# Nanobody variants against ribosomal protein bL27

An arginine on a strand of bL27, a large ribosomal subunit protein from the Patescibacteria group, lies between two nonpolar patches at the site this nanobody covers. All structures and binding effects here come from computation, not experiment.

Target sequence: MAHRKAGGSTKLGRDSVSKRLGVKATAGEKVKSGDILVRQRGAKIHPGLNTRKGGDDTIYAVKEGKVEFITRKVMKFNGQLKATKFANVK

Starting nanobody: QVQLVESGGGLVQPGGSLRLSCVASGFTYSDSYIIYTGWFRQAPGKEREGLSRITVNGEGDTSYSDSVKGRFTISRDNAKNTVYLQMNSLKPEDTAVYYCARMAVNLTGPSSDLYWGQGTQVTVSS

Backbone model:
């Protein structure tokens, strides 16, 4: 069953770039430890309570609970505060 | 009382190195906060610019401005409540007052806190 059918590429990195980005768990949804919450390019959504960011900027839960997205101001390098979204699991 | 204190500044020749320290005291935050510490600098007649940032609690994620990437390294020692900026290959244009700032972002409530240190002078000159 070593299957990989999408697009026909075998072990090249090509089909990994076809991953669908976006929010994978909606607000209020119950999740378990390890569940993916957000797939993104770049850290547009930051890890918050009981979540962690992986090496590809994926946000995942590290505890079971319900998903919440919050917005907080965070200081940028130019000294200005910018509204920044965080993913929580409560 | 909450305090951030920078140290390690001084006079250094071009090409030299310095390590700045930012010691935090009086901070008591629950796990419902994410804590950032960043290094900033301001040269005479210029706007303050950010150089680097580290997440103090959690995984220690770092980021750098393009102007210092590859020359400056931010690190933390949480046992000492200290964040460092290692500055290598210093140039005259790095001359500035260097500040650390800490931002505590409340993940469960509406407010966040921002604190600044007093600054430490770095002068790069022949």
């Amino acid at each position: 069953m070593a299957h990989r059918k999408a697009g026909g590429s075998t072990k090249l990195g090509r089909d990994s770039v076809s991953k669908r980005l976006g929010v994978k768990a909606t607000a209020g949804e119950k999740v378990k430890s390890g569940d993916i919450l957000v797939r993104q390019r770049g850290a547009k959504i930051h890890p918050g309570l009981n979540t962690r960011k992986g090496g590809d900027d994926t946000i995942y839960a590290v505890k079971e609970g319900k998903v919440e997205f919050i917005t907080r101001k965070v200081m940028k390098f130019n000294g200005q505060l910018k509204a920044t979204k965080f993913a929580n699991v409560k | 009382q909450v305090q951030l204190v920078e140290s390690g500044g001084g006079l250094v020749q071009p090409g030299g190195s310095l390590r700045l320290s930012c010691v935090a005291s009086g901070f008591t935050y629950s796990d419902s906060y994410i804590i950032y510490t960043g290094w900033f600098r301001q040269a005479p007649g210029k706007e303050r610019e950010g150089l680097s940032r580290i997440t103090v609690n959690g995984e220690g994620d770092t980021s750098y401005s393009d102007s210092v990437k590859g020359r400056f390294t931010i690190s933390r020692d949480n046992a000492k409540n200290t964040v460092y900026l290692q500055m290598n290959s210093l140039k005259p244009e790095d001359t500035a007052v260097y500040y650390c700032a800490r931002m505590a972002v409340n993940l469960t409530g509406p407010s966040s806190d921002l604190y600044w240190g007093q600054g430490t002078q770095v002068t790069v000159s022949s």

Numbering runs sequentially along each chain, with no antibody scheme. Edits are always to the binder, and each variant is built on and compared with the incumbent, the best design so far.

1. What follows from p.Glu59Asp in CDR2 together with p.Met103Gln in CDR3? Prediction: The variant ranks higher and becomes the incumbent, carrying both edits forward. Met103 rests against target Val74, Met75 and Leu81, whereas Gln103 keeps the Val74 contact and hydrogen-bonds to the backbone of target Lys73 and Met75. The shorter Asp59 loses a salt bridge to target Arg52 and only grazes Lys53, while binder Ser65 gains contact with target Phe77. An amide satisfying exposed strand backbone is a plausible benefit, though neither edit is tested alone.

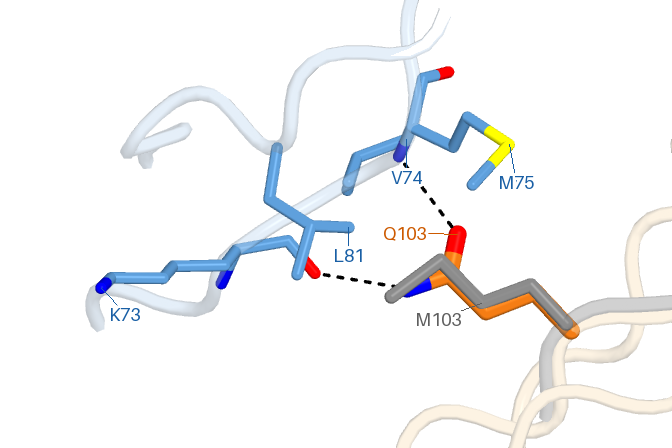
The p.Met103Gln edit, with the old side chain gray, the new one orange, and target Lys73, Val74, Met75 and Leu81 blue. Throughout, dashed lines are the polar contacts of just the one model drawn; the discussion ignores those that don't recur across predictions.

2. How do p.Gly109Asp and p.Leu114Val, both in CDR3, fare? Prediction: The rank is about the same, so the incumbent stays. Asp109 retains glycine's backbone hydrogen bond to target Arg72, and Val114, like leucine, meets target Met75. Binder Tyr36 loses a hydrogen bond to target His46 at no evident net cost.

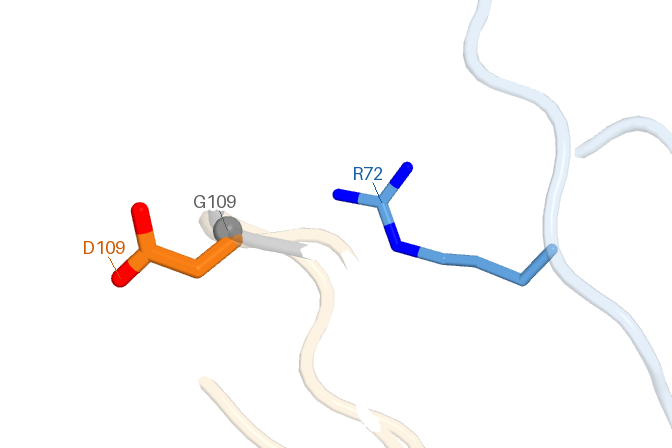
The p.Gly109Asp edit beside target Arg72.

3. What about p.Pro110Thr with p.Leu114Met in CDR3? Prediction: Computed affinity holds steady, and neither edit is kept. Proline and threonine alike only brush target Arg72, and methionine takes over leucine's nonpolar contact with target Met75.

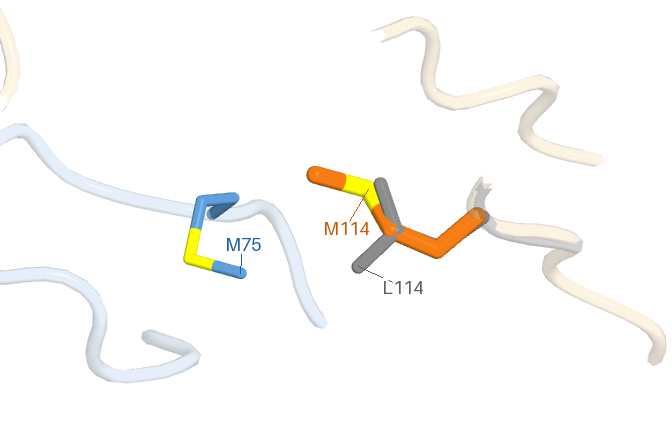
The p.Leu114Met edit beside target Met75.

4. What happens with p.Arg53Tyr in CDR2 and p.Thr108Glu in CDR3? Prediction: The variant ranks level with the incumbent, which remains. Binder Arg53 hydrogen-bonds to the backbone of target Met75 but sits near the similarly charged Lys76; tyrosine exchanges both interactions for contact with target Phe77. Glu108 leans on target Leu49, which threonine hardly reaches. Binder Tyr36 shifts its packing from target Val74 to His46, and binder Trp116 leaves target Met75. Gains and losses may cancel.

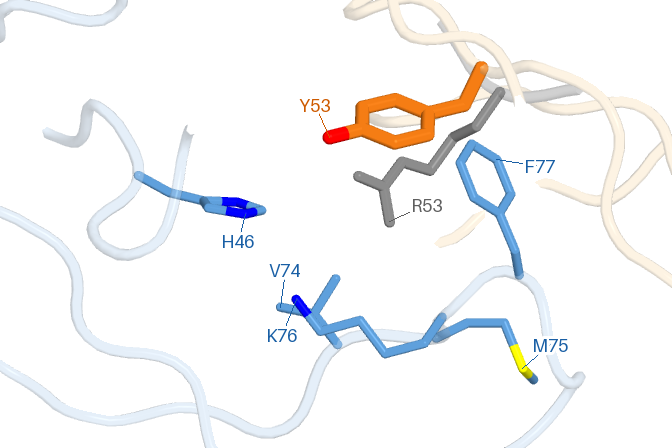
The p.Arg53Tyr edit with target His46, Val74, Met75, Lys76 and Phe77.

5. How does CDR3 respond to p.Gln103Gly and p.Leu114Ile? Prediction: The variant is predicted to bind worse and is set aside. Glycine has no side chain to bond with the backbone of target Lys73 and Met75 or to cover Val74. Ile114 adds target Leu81 to its Met75 contact and binder Ile34 reaches target Phe86, but binder Tyr36 and Trp116 lose interactions. Since other nonpolar replacements at 114 are tolerated, the missing glutamine is the likelier cause.

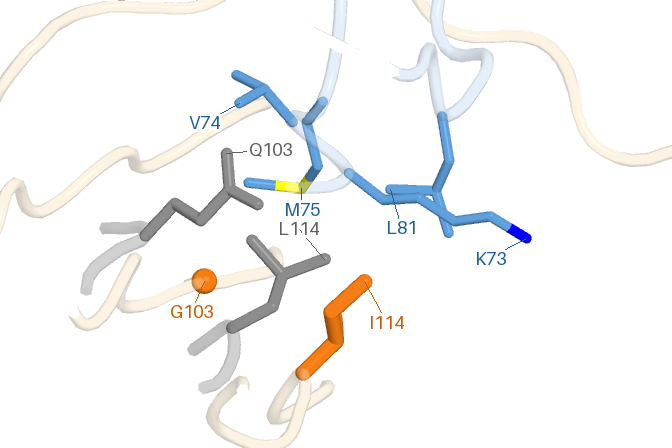
The p.Gln103Gly and p.Leu114Ile edits with target Lys73, Val74, Met75 and Leu81.

6. What does p.Val105Asp do in CDR3? Prediction: Predicted affinity falls sharply, and valine stays. Val105 lies against target Arg72, so an acid might seem a natural partner, yet the variant cannot be placed on the target with confidence. Valine may suit the arginine's hydrocarbon stem, where burying a carboxylate would be costly, but without a reliable pose this is conjecture.

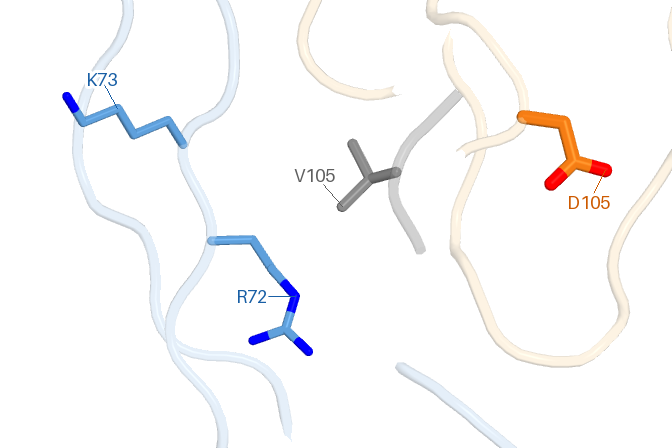
The p.Val105Asp variant laid onto the incumbent's pose, beside target Arg72 and Lys73.

7. Where do p.Ser32Ala in CDR1 and p.Pro110Ala in CDR3 leave the design? Prediction: It ranks lower, and both edits are dropped. Ser32 skims target Leu49 and Pro110 skims target Arg72, while neither alanine holds a lasting contact. Such marginal contacts do not explain the result; altered loop flexibility is one possibility.

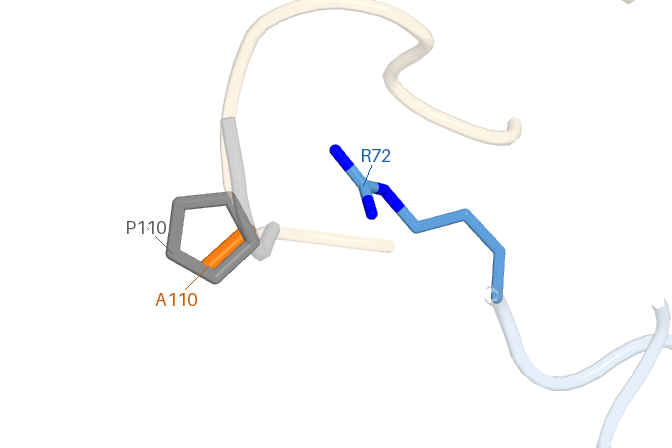
The p.Pro110Ala edit near target Arg72.

8. What is the effect of p.Leu107Met in CDR3? Prediction: The variant is predicted to bind more tightly and becomes the incumbent. Leu107 nestles against target Gly48, Leu49, Ile70 and Phe86, with a backbone hydrogen bond to Asn88. Methionine keeps only Leu49, Ile70 and Phe86, while binder Ile34 takes up target Gly48 and binder Arg53 loses its bond to target Met75. The contacts alone show no clear advantage, but a flexible, unbranched chain may fit this nonpolar patch more comfortably.

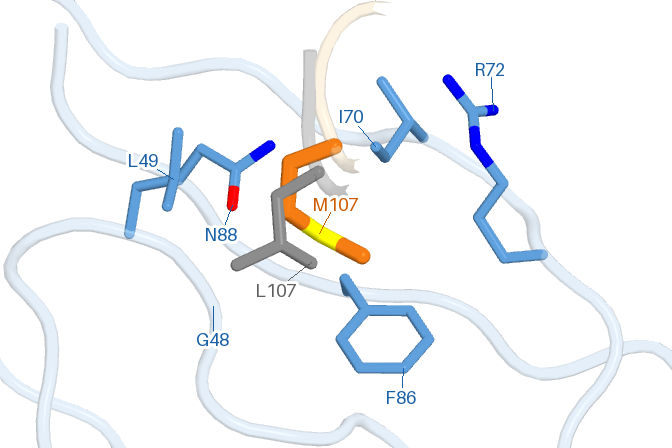
The p.Leu107Met edit among target Gly48, Leu49, Ile70, Arg72, Phe86 and Asn88.

9. How does p.Thr108Glu fare alone? Prediction: The edit is computed to be neutral and is not adopted. Threonine scarcely reaches target Arg72 and Lys90, whereas glutamate lies along target Leu49 and Lys90. These contacts may be too peripheral to matter.

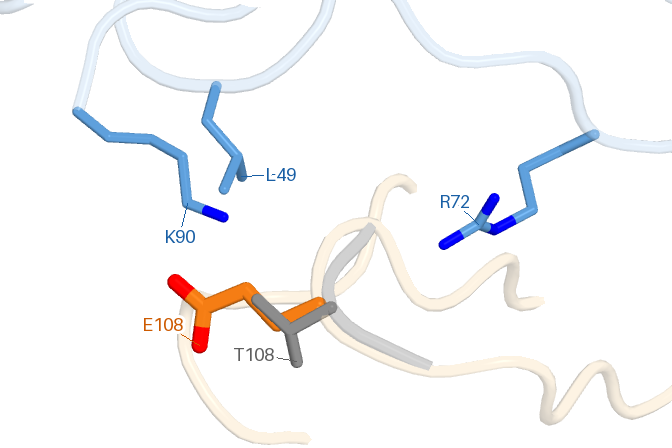
The p.Thr108Glu edit with target Leu49, Arg72 and Lys90.

10. What comes of p.Gly109Arg? Prediction: The rank hardly moves, and glycine stays. The hydrogen bond to target Arg72 persists, as it does with aspartate. It uses the binder's backbone, which probably explains why either charge is tolerated.

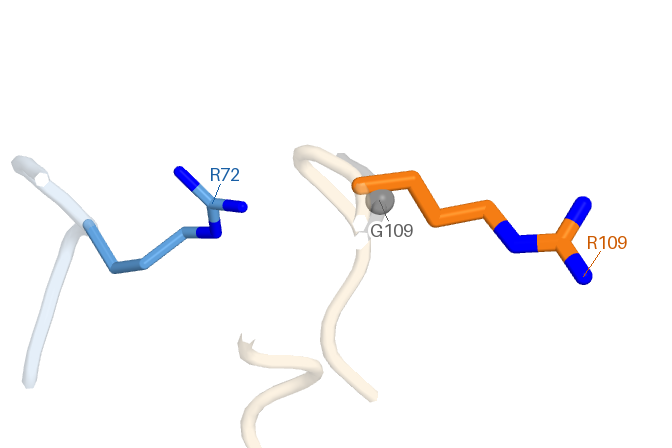
The p.Gly109Arg edit beside target Arg72.

11. What if p.Thr108Glu is paired with p.Asp113Arg, also in CDR3? Prediction: Predicted affinity is essentially unchanged, and the incumbent stands. Glu108 now turns threonine's glancing contact with target Lys90 into a salt bridge, while neither residue at 113 steadily engages the target. Water competes for exposed charges, so such a bridge may be worth little.

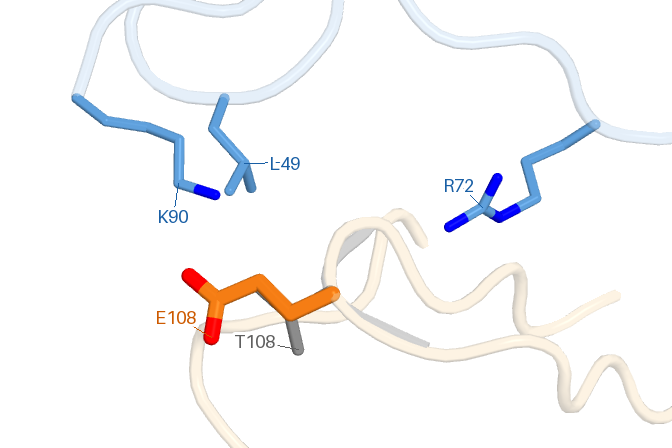
The p.Thr108Glu edit in this pairing, with target Leu49, Arg72 and Lys90.

12. How does p.Met107Ser compare? Prediction: It is computed to be strongly unfavorable, so methionine remains. Serine hydrogen-bonds to target Asn88 through backbone and side chain but abandons Leu49, Ile70 and Phe86. Binder Ile34 and Val105 settle against target Phe86, and binder Arg53 regains its bond to target Met75. Apparently none of this replaces nonpolar bulk at 107.

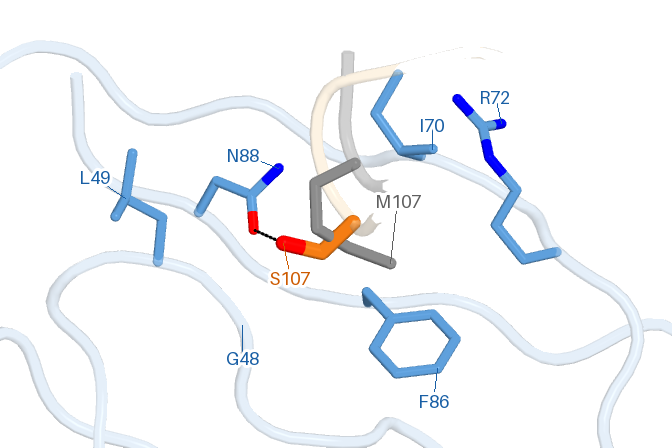
The p.Met107Ser edit among target Gly48, Leu49, Ile70, Arg72, Phe86 and Asn88.

13. What results from p.Met107Trp with p.Gly109Glu? Prediction: The variant ranks far lower and is discarded. Tryptophan keeps target Ile70 and Phe86, trades Leu49 for Gly48 and Asn88, and makes a backbone hydrogen bond to Arg72. Binder position 109 loses its own bond to that arginine, and binder Tyr36 its bond to target His46. The large, rigid ring may displace the loop. Tolerance of Asp109 points toward tryptophan as the cause without clearing glutamate.

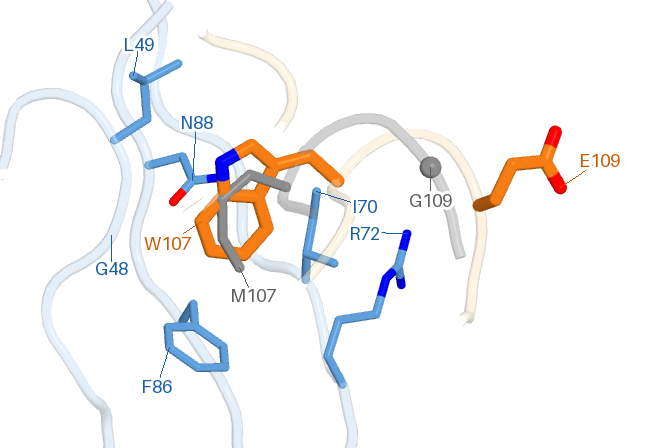
The p.Met107Trp and p.Gly109Glu edits among target Gly48, Leu49, Ile70, Arg72, Phe86 and Asn88.

14. What does p.Ser32Trp do in CDR1? Prediction: The variant is predicted to bind about as well, and serine is retained. Despite its size, tryptophan only grazes target Leu49, just as serine does, suggesting a position at the rim of the interface.

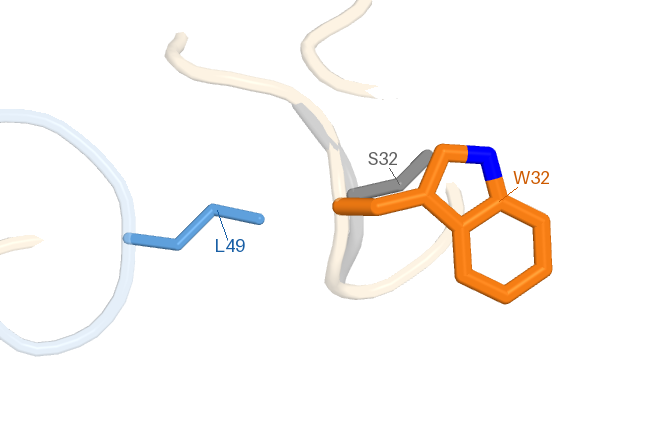
The p.Ser32Trp edit near target Leu49.

15. How do p.Thr108Val and p.Gly109Pro fare together? Prediction: The variant is predicted to bind more weakly, and the incumbent stays. Valine, like threonine, makes only faint contact with target Arg72 and Lys90. Proline, which lacks a backbone NH, loses glycine's hydrogen bond to target Arg72. That loss plausibly outweighs the new contacts of binder Met107 and Pro110 with this arginine and the separation of binder Arg53 from target Lys76, although the edits are not tested apart.

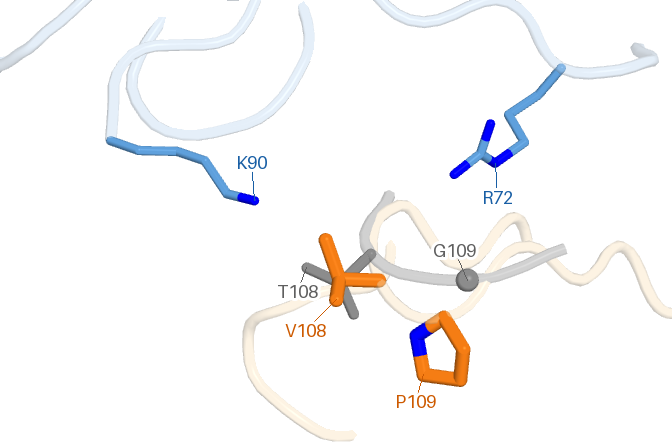
The p.Thr108Val and p.Gly109Pro edits with target Arg72 and Lys90.

16. What follows from p.Asp59Asn in CDR2? Prediction: The rank is much the same, so aspartate stays. In the incumbent, Asp59 rests on target Arg52, and the similarly shaped asparagine does too, suggesting that the charge is dispensable. Binder Arg53 bonds to the backbone of target Met75 and binder Asp61 leans on target Lys53, without evident benefit.

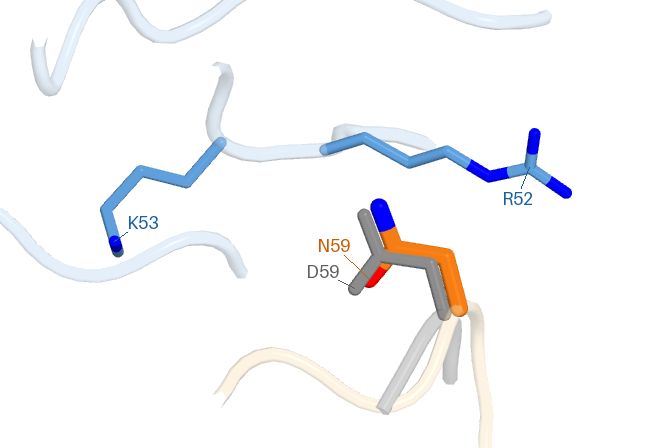
The p.Asp59Asn edit beside target Arg52 and Lys53.

The best design overall is variant 8, carrying p.Glu59Asp, p.Met103Gln and p.Leu107Met. It ranks far higher than the start, and its interface is predicted with moderate confidence.

Final nanobody: QVQLVESGGGLVQPGGSLRLSCVASGFTYSDSYIIYTGWFRQAPGKEREGLSRITVNGDGDTSYSDSVKGRFTISRDNAKNTVYLQMNSLKPEDTAVYYCARQAVNMTGPSSDLYWGQGTQVTVSS

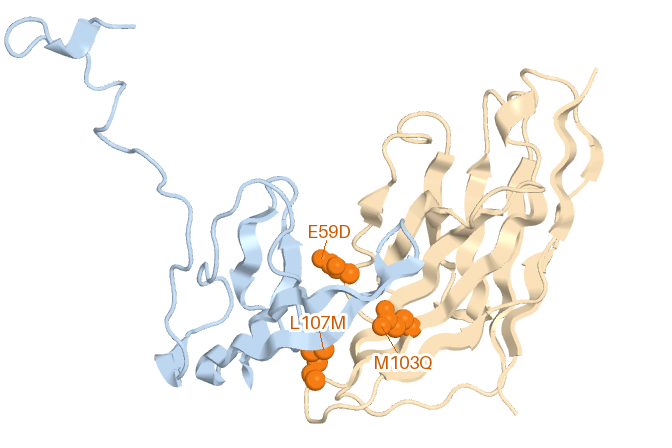
The whole final complex, with the target pale blue, the binder pale orange, and side chains that differ from the start as orange spheres.

The predictions favor a binder anchored through CDR3. Position 107 suits a flexible nonpolar chain against target Leu49, Ile70 and Phe86, with methionine ahead of leucine. Valine at 105 suits target Arg72, and the backbones of binder 106 and 109 hydrogen-bond to the same arginine. Glutamine at 103 appears to suit the backbone of target Lys73 and Met75, though that evidence comes from paired edits. Several nonpolar side chains serve at 114, which joins binder Phe40 and Trp116 around target Met75.

The predictions disfavor aspartate at 105 and serine at 107 and, less certainly, tryptophan at 107, glycine at 103, proline at 109 and alanines at 32 and 110 together. They show no reward for added charge at 108 or 109, or for bulk at 32.